The target was a helix-turn-helix domain protein from an unclassified member of Candidatus Hydrogenedentes, and the sequence used may represent a single domain of it.

Target sequence: MEKLIDVREVAKVLGVSTRKVWAMRDAGYMPMPVKLGGSVRWLESALSEWLRNGAPDCRKMKGGQYGR

The binder was an antibody Fv, with the starting sequence: VH: QVQLVQSGAEVKKTGSSVKVSCKASGYTFTDEYIHWVRQAPGQALEWMGHFDPGDSTAKYNDKFKGRVTLTVDRSMSTAYMELSSLRSEDTAMYYCKTGPNIFAYWGQGTMVTVSS VL: DIVMTQSPDSLAVSLGERATINCKSSQSLQGKYIKINLLTWYQQKPGQPPKLLIYWASTRESGVPDRFSGSGSGTDFTLTISSLQAEDVAVYYCQNANTDSQTFGQGTKVEIK

Computed backbone of the complex, before any changes:
Amino acid sequence: MEKLIDVREVAKVLGVSTRKVWAMRDAGYMPMPVKLGGSVRWLESALSEWLRNGAPDCRKMKGGQYGR
Amino acid sequence: QVQLVQSGAEVKKTGSSVKVSCKASGYTFTDEYIHWVRQAPGQALEWMGHFDPGDSTAKYNDKFKGRVTLTVDRSMSTAYMELSSLRSEDTAMYYCKTGPNIFAYWGQGTMVTVSS
Amino acid sequence: DIVMTQSPDSLAVSLGERATINCKSSQSLQGKYIKINLLTWYQQKPGQPPKLLIYWASTRESGVPDRFSGSGSGTDFTLTISSLQAEDVAVYYCQNANTDSQTFGQGTKVEIK
Repeated sequence: MEKLIDVREVAKVLGVSTRKVWAMRDAGYMPMPVKLGGSVRWLESALSEWLRNGAPDCRKMKGGQYGR
Repeated sequence: QVQLVQSGAEVKKTGSSVKVSCKASGYTFTDEYIHWVRQAPGQALEWMGHFDPGDSTAKYNDKFKGRVTLTVDRSMSTAYMELSSLRSEDTAMYYCKTGPNIFAYWGQGTMVTVSS
Repeated sequence: DIVMTQSPDSLAVSLGERATINCKSSQSLQGKYIKINLLTWYQQKPGQPPKLLIYWASTRESGVPDRFSGSGSGTDFTLTISSLQAEDVAVYYCQNANTDSQTFGQGTKVEIK
């Protein structure tokens, strides 16, 4: 069963504020979320893979900069 | 580049208060918690609490509840830690930091020495 | 509070040899939904603030040499320095890296034998 993760759980794992998570999402540093009935969530599988790889700057695929 | 620059060393008497400042630069100040951690000479690190500059909320380690006040000045991107009713065992190096995980930057430390 | 206990308290290791530091937490540090362990390792040299080495139990911070590795899960964690160098003489701390309640181990002093 695929779990949907809210911004608060993401922030807890990253050790940052929820505002930072939104800023990272908006800048493209992290996996794209999904919308669920007006809510924004992340697929647990996408987050887990991203975190296992050390939370790389997802803008790499755009020839971009690291988010840190 | 991210920097956290703390105020200078303090020498205080028991029963007084100390207020340490931490000026942040190189990132959006309201996006990150500011944590305060202290280390008595030869001792382990001890978390005192954090402040969220974005919503002005604080969380404290219960050990320090009632003696620690955390505040910020958003216009100056500066965090403050005030410790009241000082005791000799409060002699320690006090650090501000961000983090703890992917955005972990530390101030240089502020030595506070408390004597009678 | 989650109590963090390191062993040993001090360790003497010959240059080029392996140093192993253990850290136990009184409760699991593994996330409920995301199975990541909120365990951080720091290095601290005299007169300096702590320096981040490892986060999420096994993820090396940028710029940290490959000889530093972290392992473990749940309540039992290990920091390994595969080939001790002179600049690795320091005190090492593990930390419960929960944003809302952080606790540190008592530290392990690593010296050259």

The site comprised target helix residues E9, V10, K12, V13, L14, K20, M24, E44, L47, S48, L51 and R52, and loop residues K3, I5, G15, V16, S17, G54 and A55. Binder residues are marked HC (heavy chain) or LC (light chain), and unmarked residues belong to the target. Numbering is sequential along each chain and follows no antibody scheme. All structures and outcomes were computational predictions, untested by experiment. Each mutant was made from, and compared with, the best design so far, termed the incumbent.

HC T30W replaced a CDR-H1 threonine whose backbone hydrogen-bonded to R19. Introducing it was predicted to leave binding about the same, and the starting design remained the incumbent. The tryptophan only grazed R19, and HC I102 lost contact with M24, suggesting that neither original interaction was critical.

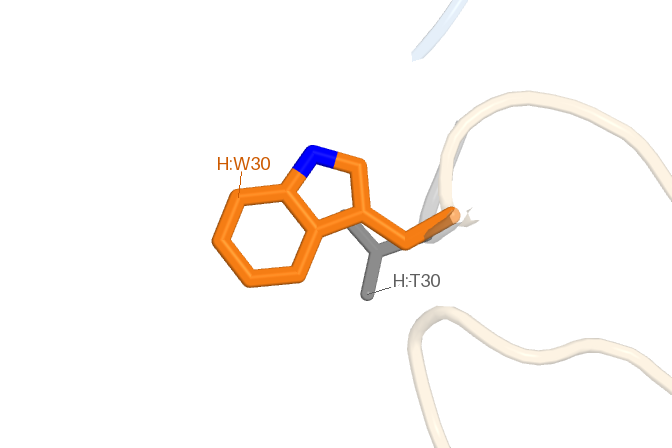
HC T30W, with the old side chain gray and the new one orange; target residues, blue in close-ups, are too distant to be drawn here. Dashes in these pictures mark polar contacts in a single prediction; the discussion ignores those that don't recur across predictions.

HC I102E altered a CDR-H3 isoleucine that lay against L14 and M24 and shared a backbone hydrogen bond with L14. Per the model, binding moved downward, and the mutation was dropped. The mutant could not be placed on the target with confidence, but a carboxylate would plausibly be costly to bury among these nonpolar side chains.

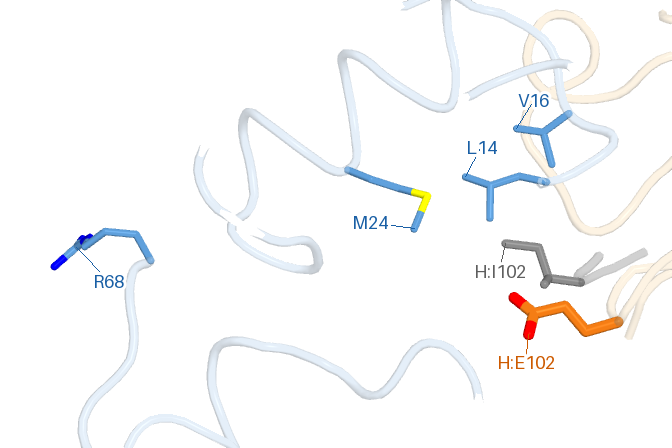
HC I102E with target residues L14, V16, M24 and R68.

LC L38F enlarged a CDR-L1 leucine that touched V13. By the model's reckoning, this mutant was a weaker binder than the incumbent, and it was set aside. No reliable binding geometry emerged, so crowding by the rigid ring near V13 remained only a conjecture.

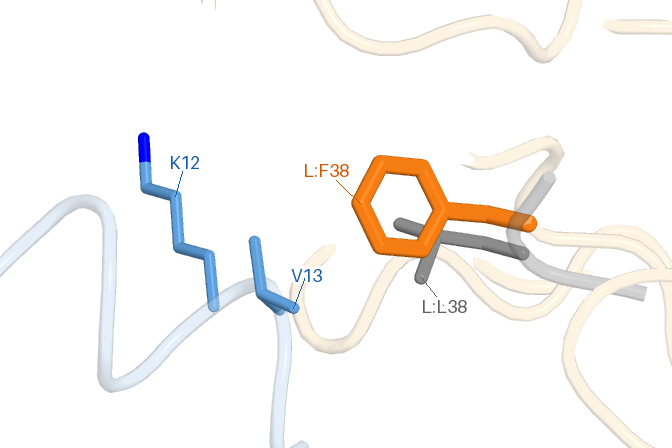
LC L38F with target residues K12 and V13.

HC E32Y + HC D52A + LC A97S changed a CDR-H1 glutamate salt-bridged to K20, a CDR-H2 aspartate salt-bridged to R19, and a CDR-L3 alanine with no persistent target contact. Following these mutations, the Fv was predicted to bind more tightly, and it became the incumbent. HC Y32 packed against V16, while HC A52 and LC S97 had no stable partners. HC D31 took over the salt bridge to K20, and backbone-to-backbone hydrogen bonds formed from HC D31 to S17 and from HC Y33 to G15. HC Y33 no longer touched S17, nor HC P100 G15. Closer pairing of CDR-H1 with the target loop may have outweighed the losses, although no single mutation could be credited.

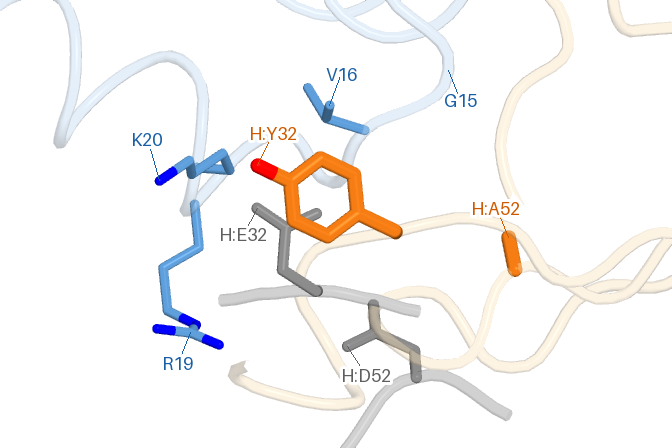
HC E32Y + HC D52A with target residues G15, V16, R19 and K20.

LC T59K replaced a CDR-L2 threonine that rested on G54. When binding was assessed in the model, the mutant bound far less strongly than the incumbent and was discarded. The lysine hydrogen-bonded to the R52 backbone and CDR-L1 gained some packing, but HC Y33 lost its hold on G15, and LC K35 its bond to S48. The long side chain probably fitted poorly against G54, with effects reaching the heavy chain.

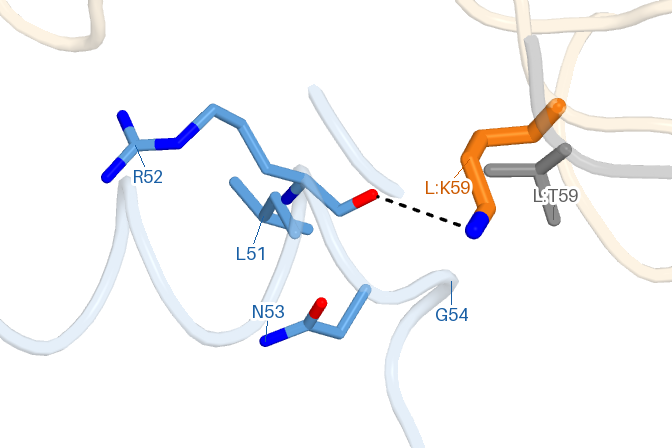
LC T59K with target residues L51, R52, N53 and G54.

LC Y33N shortened a CDR-L1 tyrosine that leaned on E9. Introducing it raised predicted binding, and the mutation was carried forward. The asparagine kept the packing and added a hydrogen bond to E9, although LC K35 lost its backbone bond to S48. A compact amide donor probably complemented the carboxylate better than the bulky ring had.

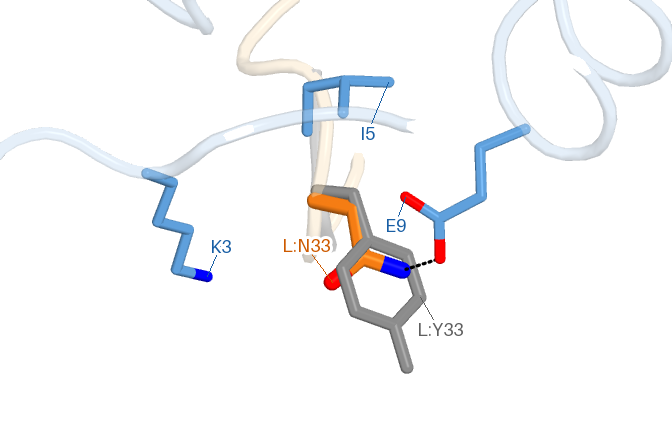
LC Y33N with target residues K3, I5 and E9.

HC P53T exchanged a CDR-H2 proline that made no lasting contact with the target. Per the model, binding fell relative to the incumbent, so the proline stayed. The threonine was equally unengaged, and the contacts did not explain the result; proline may have helped to hold the loop in shape.

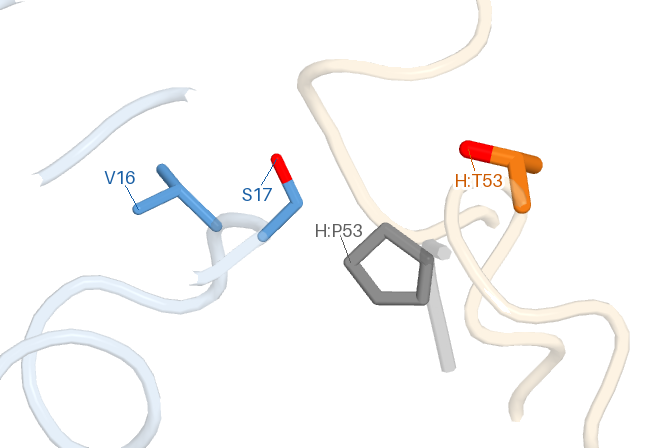
HC P53T with target residues V16 and S17.

LC Y55D altered a framework tyrosine that only brushed G54. By the model's reckoning, the mutant was the weaker binder, and it was not retained. The aspartate found no steady partner, while in CDR-H3, HC N101 gained hydrogen bonds to the V13 and L14 backbones and HC I102 left L14. The tyrosine may have acted indirectly, by supporting neighbouring interface residues.

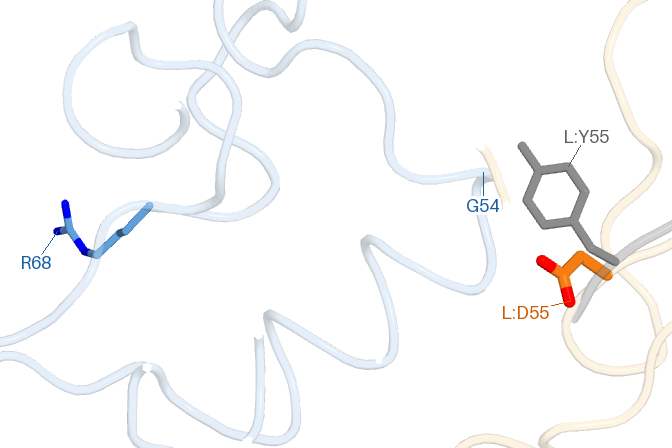
LC Y55D with target residues G54 and R68.

HC Y33K replaced the CDR-H1 tyrosine that covered G15 and V16 and paired with the G15 backbone. Following this mutation, the Fv was expected to bind far less tightly, and the incumbent stood. The lysine made no stable contact, and light-chain packing on S48, R52 and G54 was lost, though contacts appeared elsewhere with R19 and V13. A flat ring likely suited the surface left open by G15 better than a flexible, charged chain.

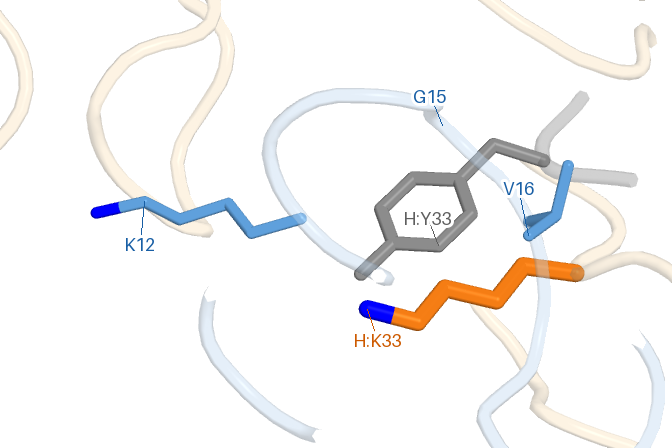
HC Y33K with target residues K12, G15 and V16.

HC Y32N + LC I34G + LC D100G changed the tyrosine on V16, a CDR-L1 isoleucine nestled among I5, V13, L47 and S48, and a CDR-L3 aspartate salt-bridged to K12. Assessed computationally, the mutant bound far less strongly and was rejected. The model reached no dependable arrangement of the complex. Removing nonpolar packing together with a charge pair was a plausible cause, but the contributions could not be separated.

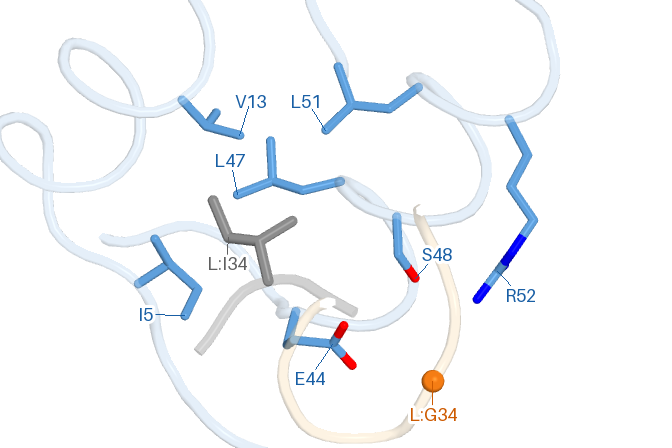
LC I34G, with the mutant laid onto the earlier design's pose, among target residues including I5, V13, L47, S48 and L51.

LC W56D replaced a CDR-L2 tryptophan that spanned L14, L51, G54 and A55. Introducing it lowered predicted binding sharply, and the tryptophan was kept. The aspartate scarcely reached L51, and LC T59 lost G54, amid rearrangements that brought HC F103 onto L14 and V16. A small, charged side chain presumably could not cover this broad nonpolar patch.

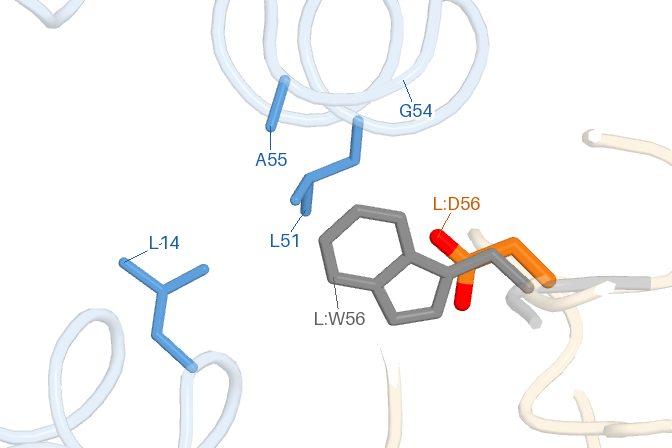
LC W56D with target residues L14, L51, G54 and A55.

HC N101G removed a CDR-H3 side chain that, in the incumbent, made only glancing contact with V13. Per the model, binding moved upward, and this mutant became the incumbent. The glycine had no persistent contact, and HC I102 lost its packing on L14, as did LC K35 its backbone bond to R52. The contacts thus offered no explanation, though glycine may have relieved strain in the loop.

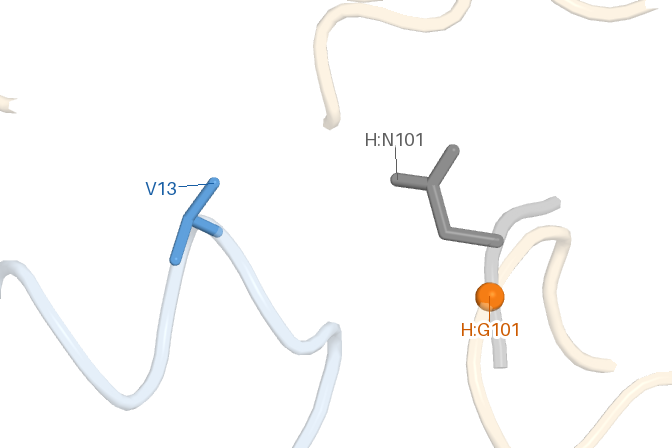
HC N101G with target residue V13.

HC D31G truncated the CDR-H1 aspartate that formed a salt bridge with K20 and paired with the S17 backbone. By the model's reckoning, the mutant was a far weaker binder than the incumbent, and it was dropped. The backbone bond survived, but the K20 interaction disappeared, along with light-chain packing on L47, S48 and G54. The charge pair therefore seemed important, perhaps also in steadying the whole Fv.

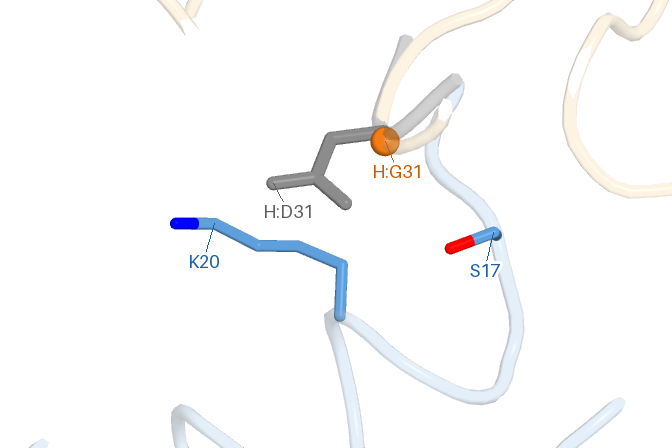
HC D31G with target residues S17 and K20.

HC D31G + HC Y33W + LC W56F combined the same truncation with changes to the tyrosine on G15 and V16 and the tryptophan on L14, L51, G54 and A55. Following these mutations, the Fv was predicted to bind far less tightly, leaving the incumbent in place. HC G31 again kept only the S17 bond, whereas HC W33 preserved the tyrosine's contacts. LC F56 touched V13 and L51 but left the rest of its patch. Loss of the salt bridge could have sufficed, so neither aromatic exchange could be judged alone.

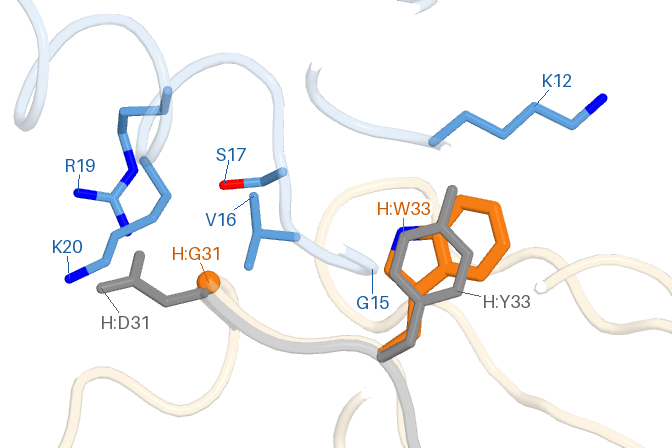
HC D31G + HC Y33W with target residues K12, G15, V16, S17, R19 and K20.

LC T99D altered a CDR-L3 threonine that lay against K12 and hydrogen-bonded to its backbone. In the model's assessment, the mutant bound far less strongly, and it was not adopted. Despite its complementary charge, the aspartate did not engage K12. The binding pose shifted, and HC Y33 moved from G15 and V16 to S17. Aspartate probably could not replace the hydroxyl as a hydrogen-bond donor, and it may also have been repelled by LC D100.

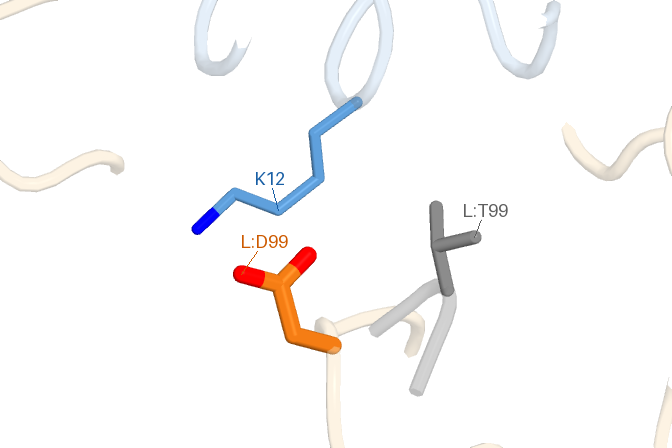
LC T99D with target residue K12, the old binder laid onto the new pose.

The best design overall carried HC E32Y + HC D52A + HC N101G + LC Y33N + LC A97S. It was predicted to bind far better than the starting Fv, and its interface was modelled with confidence.

Final sequence: VH: QVQLVQSGAEVKKTGSSVKVSCKASGYTFTDYYIHWVRQAPGQALEWMGHFAPGDSTAKYNDKFKGRVTLTVDRSMSTAYMELSSLRSEDTAMYYCKTGPGIFAYWGQGTMVTVSS VL: DIVMTQSPDSLAVSLGERATINCKSSQSLQGKNIKINLLTWYQQKPGQPPKLLIYWASTRESGVPDRFSGSGSGTDFTLTISSLQAEDVAVYYCQNSNTDSQTFGQGTKVEIK

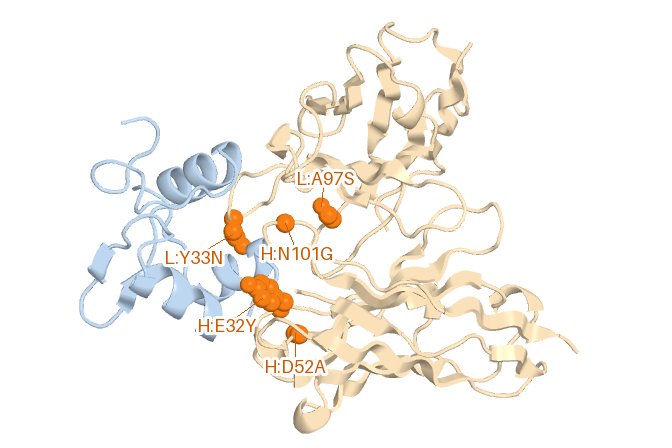
The whole final complex, with the target pale blue, the binder pale orange and the side chains that differ from the start as orange spheres.

Taken together, the predictions favored a binder that covered the target's nonpolar surface and paired with its G15 to S17 loop. The clearest preferences were for a large aromatic at LC 56 over L14, L51, G54 and A55, an aromatic at HC 33 over G15 and V16, and an acidic residue at HC 31 facing K20. Compact, neutral polar residues were favored elsewhere: asparagine at LC 33 for E9, threonine at LC 99 for the K12 backbone, and threonine at LC 59 against G54. HC I102 and LC L38 fared better than the replacements tried, whereas support for HC Y32 on V16, LC I34 between the helices and LC D100 at K12 came only from combined mutations. Glycine at HC 101, proline at HC 53 and tyrosine at LC 55 were preferred despite little direct contact. The predictions argued against placing charges on nonpolar patches, adding a ring at LC 38, leaving K20 without its acidic partner, and trading an established hydrogen bond for a charge that merely looked complementary.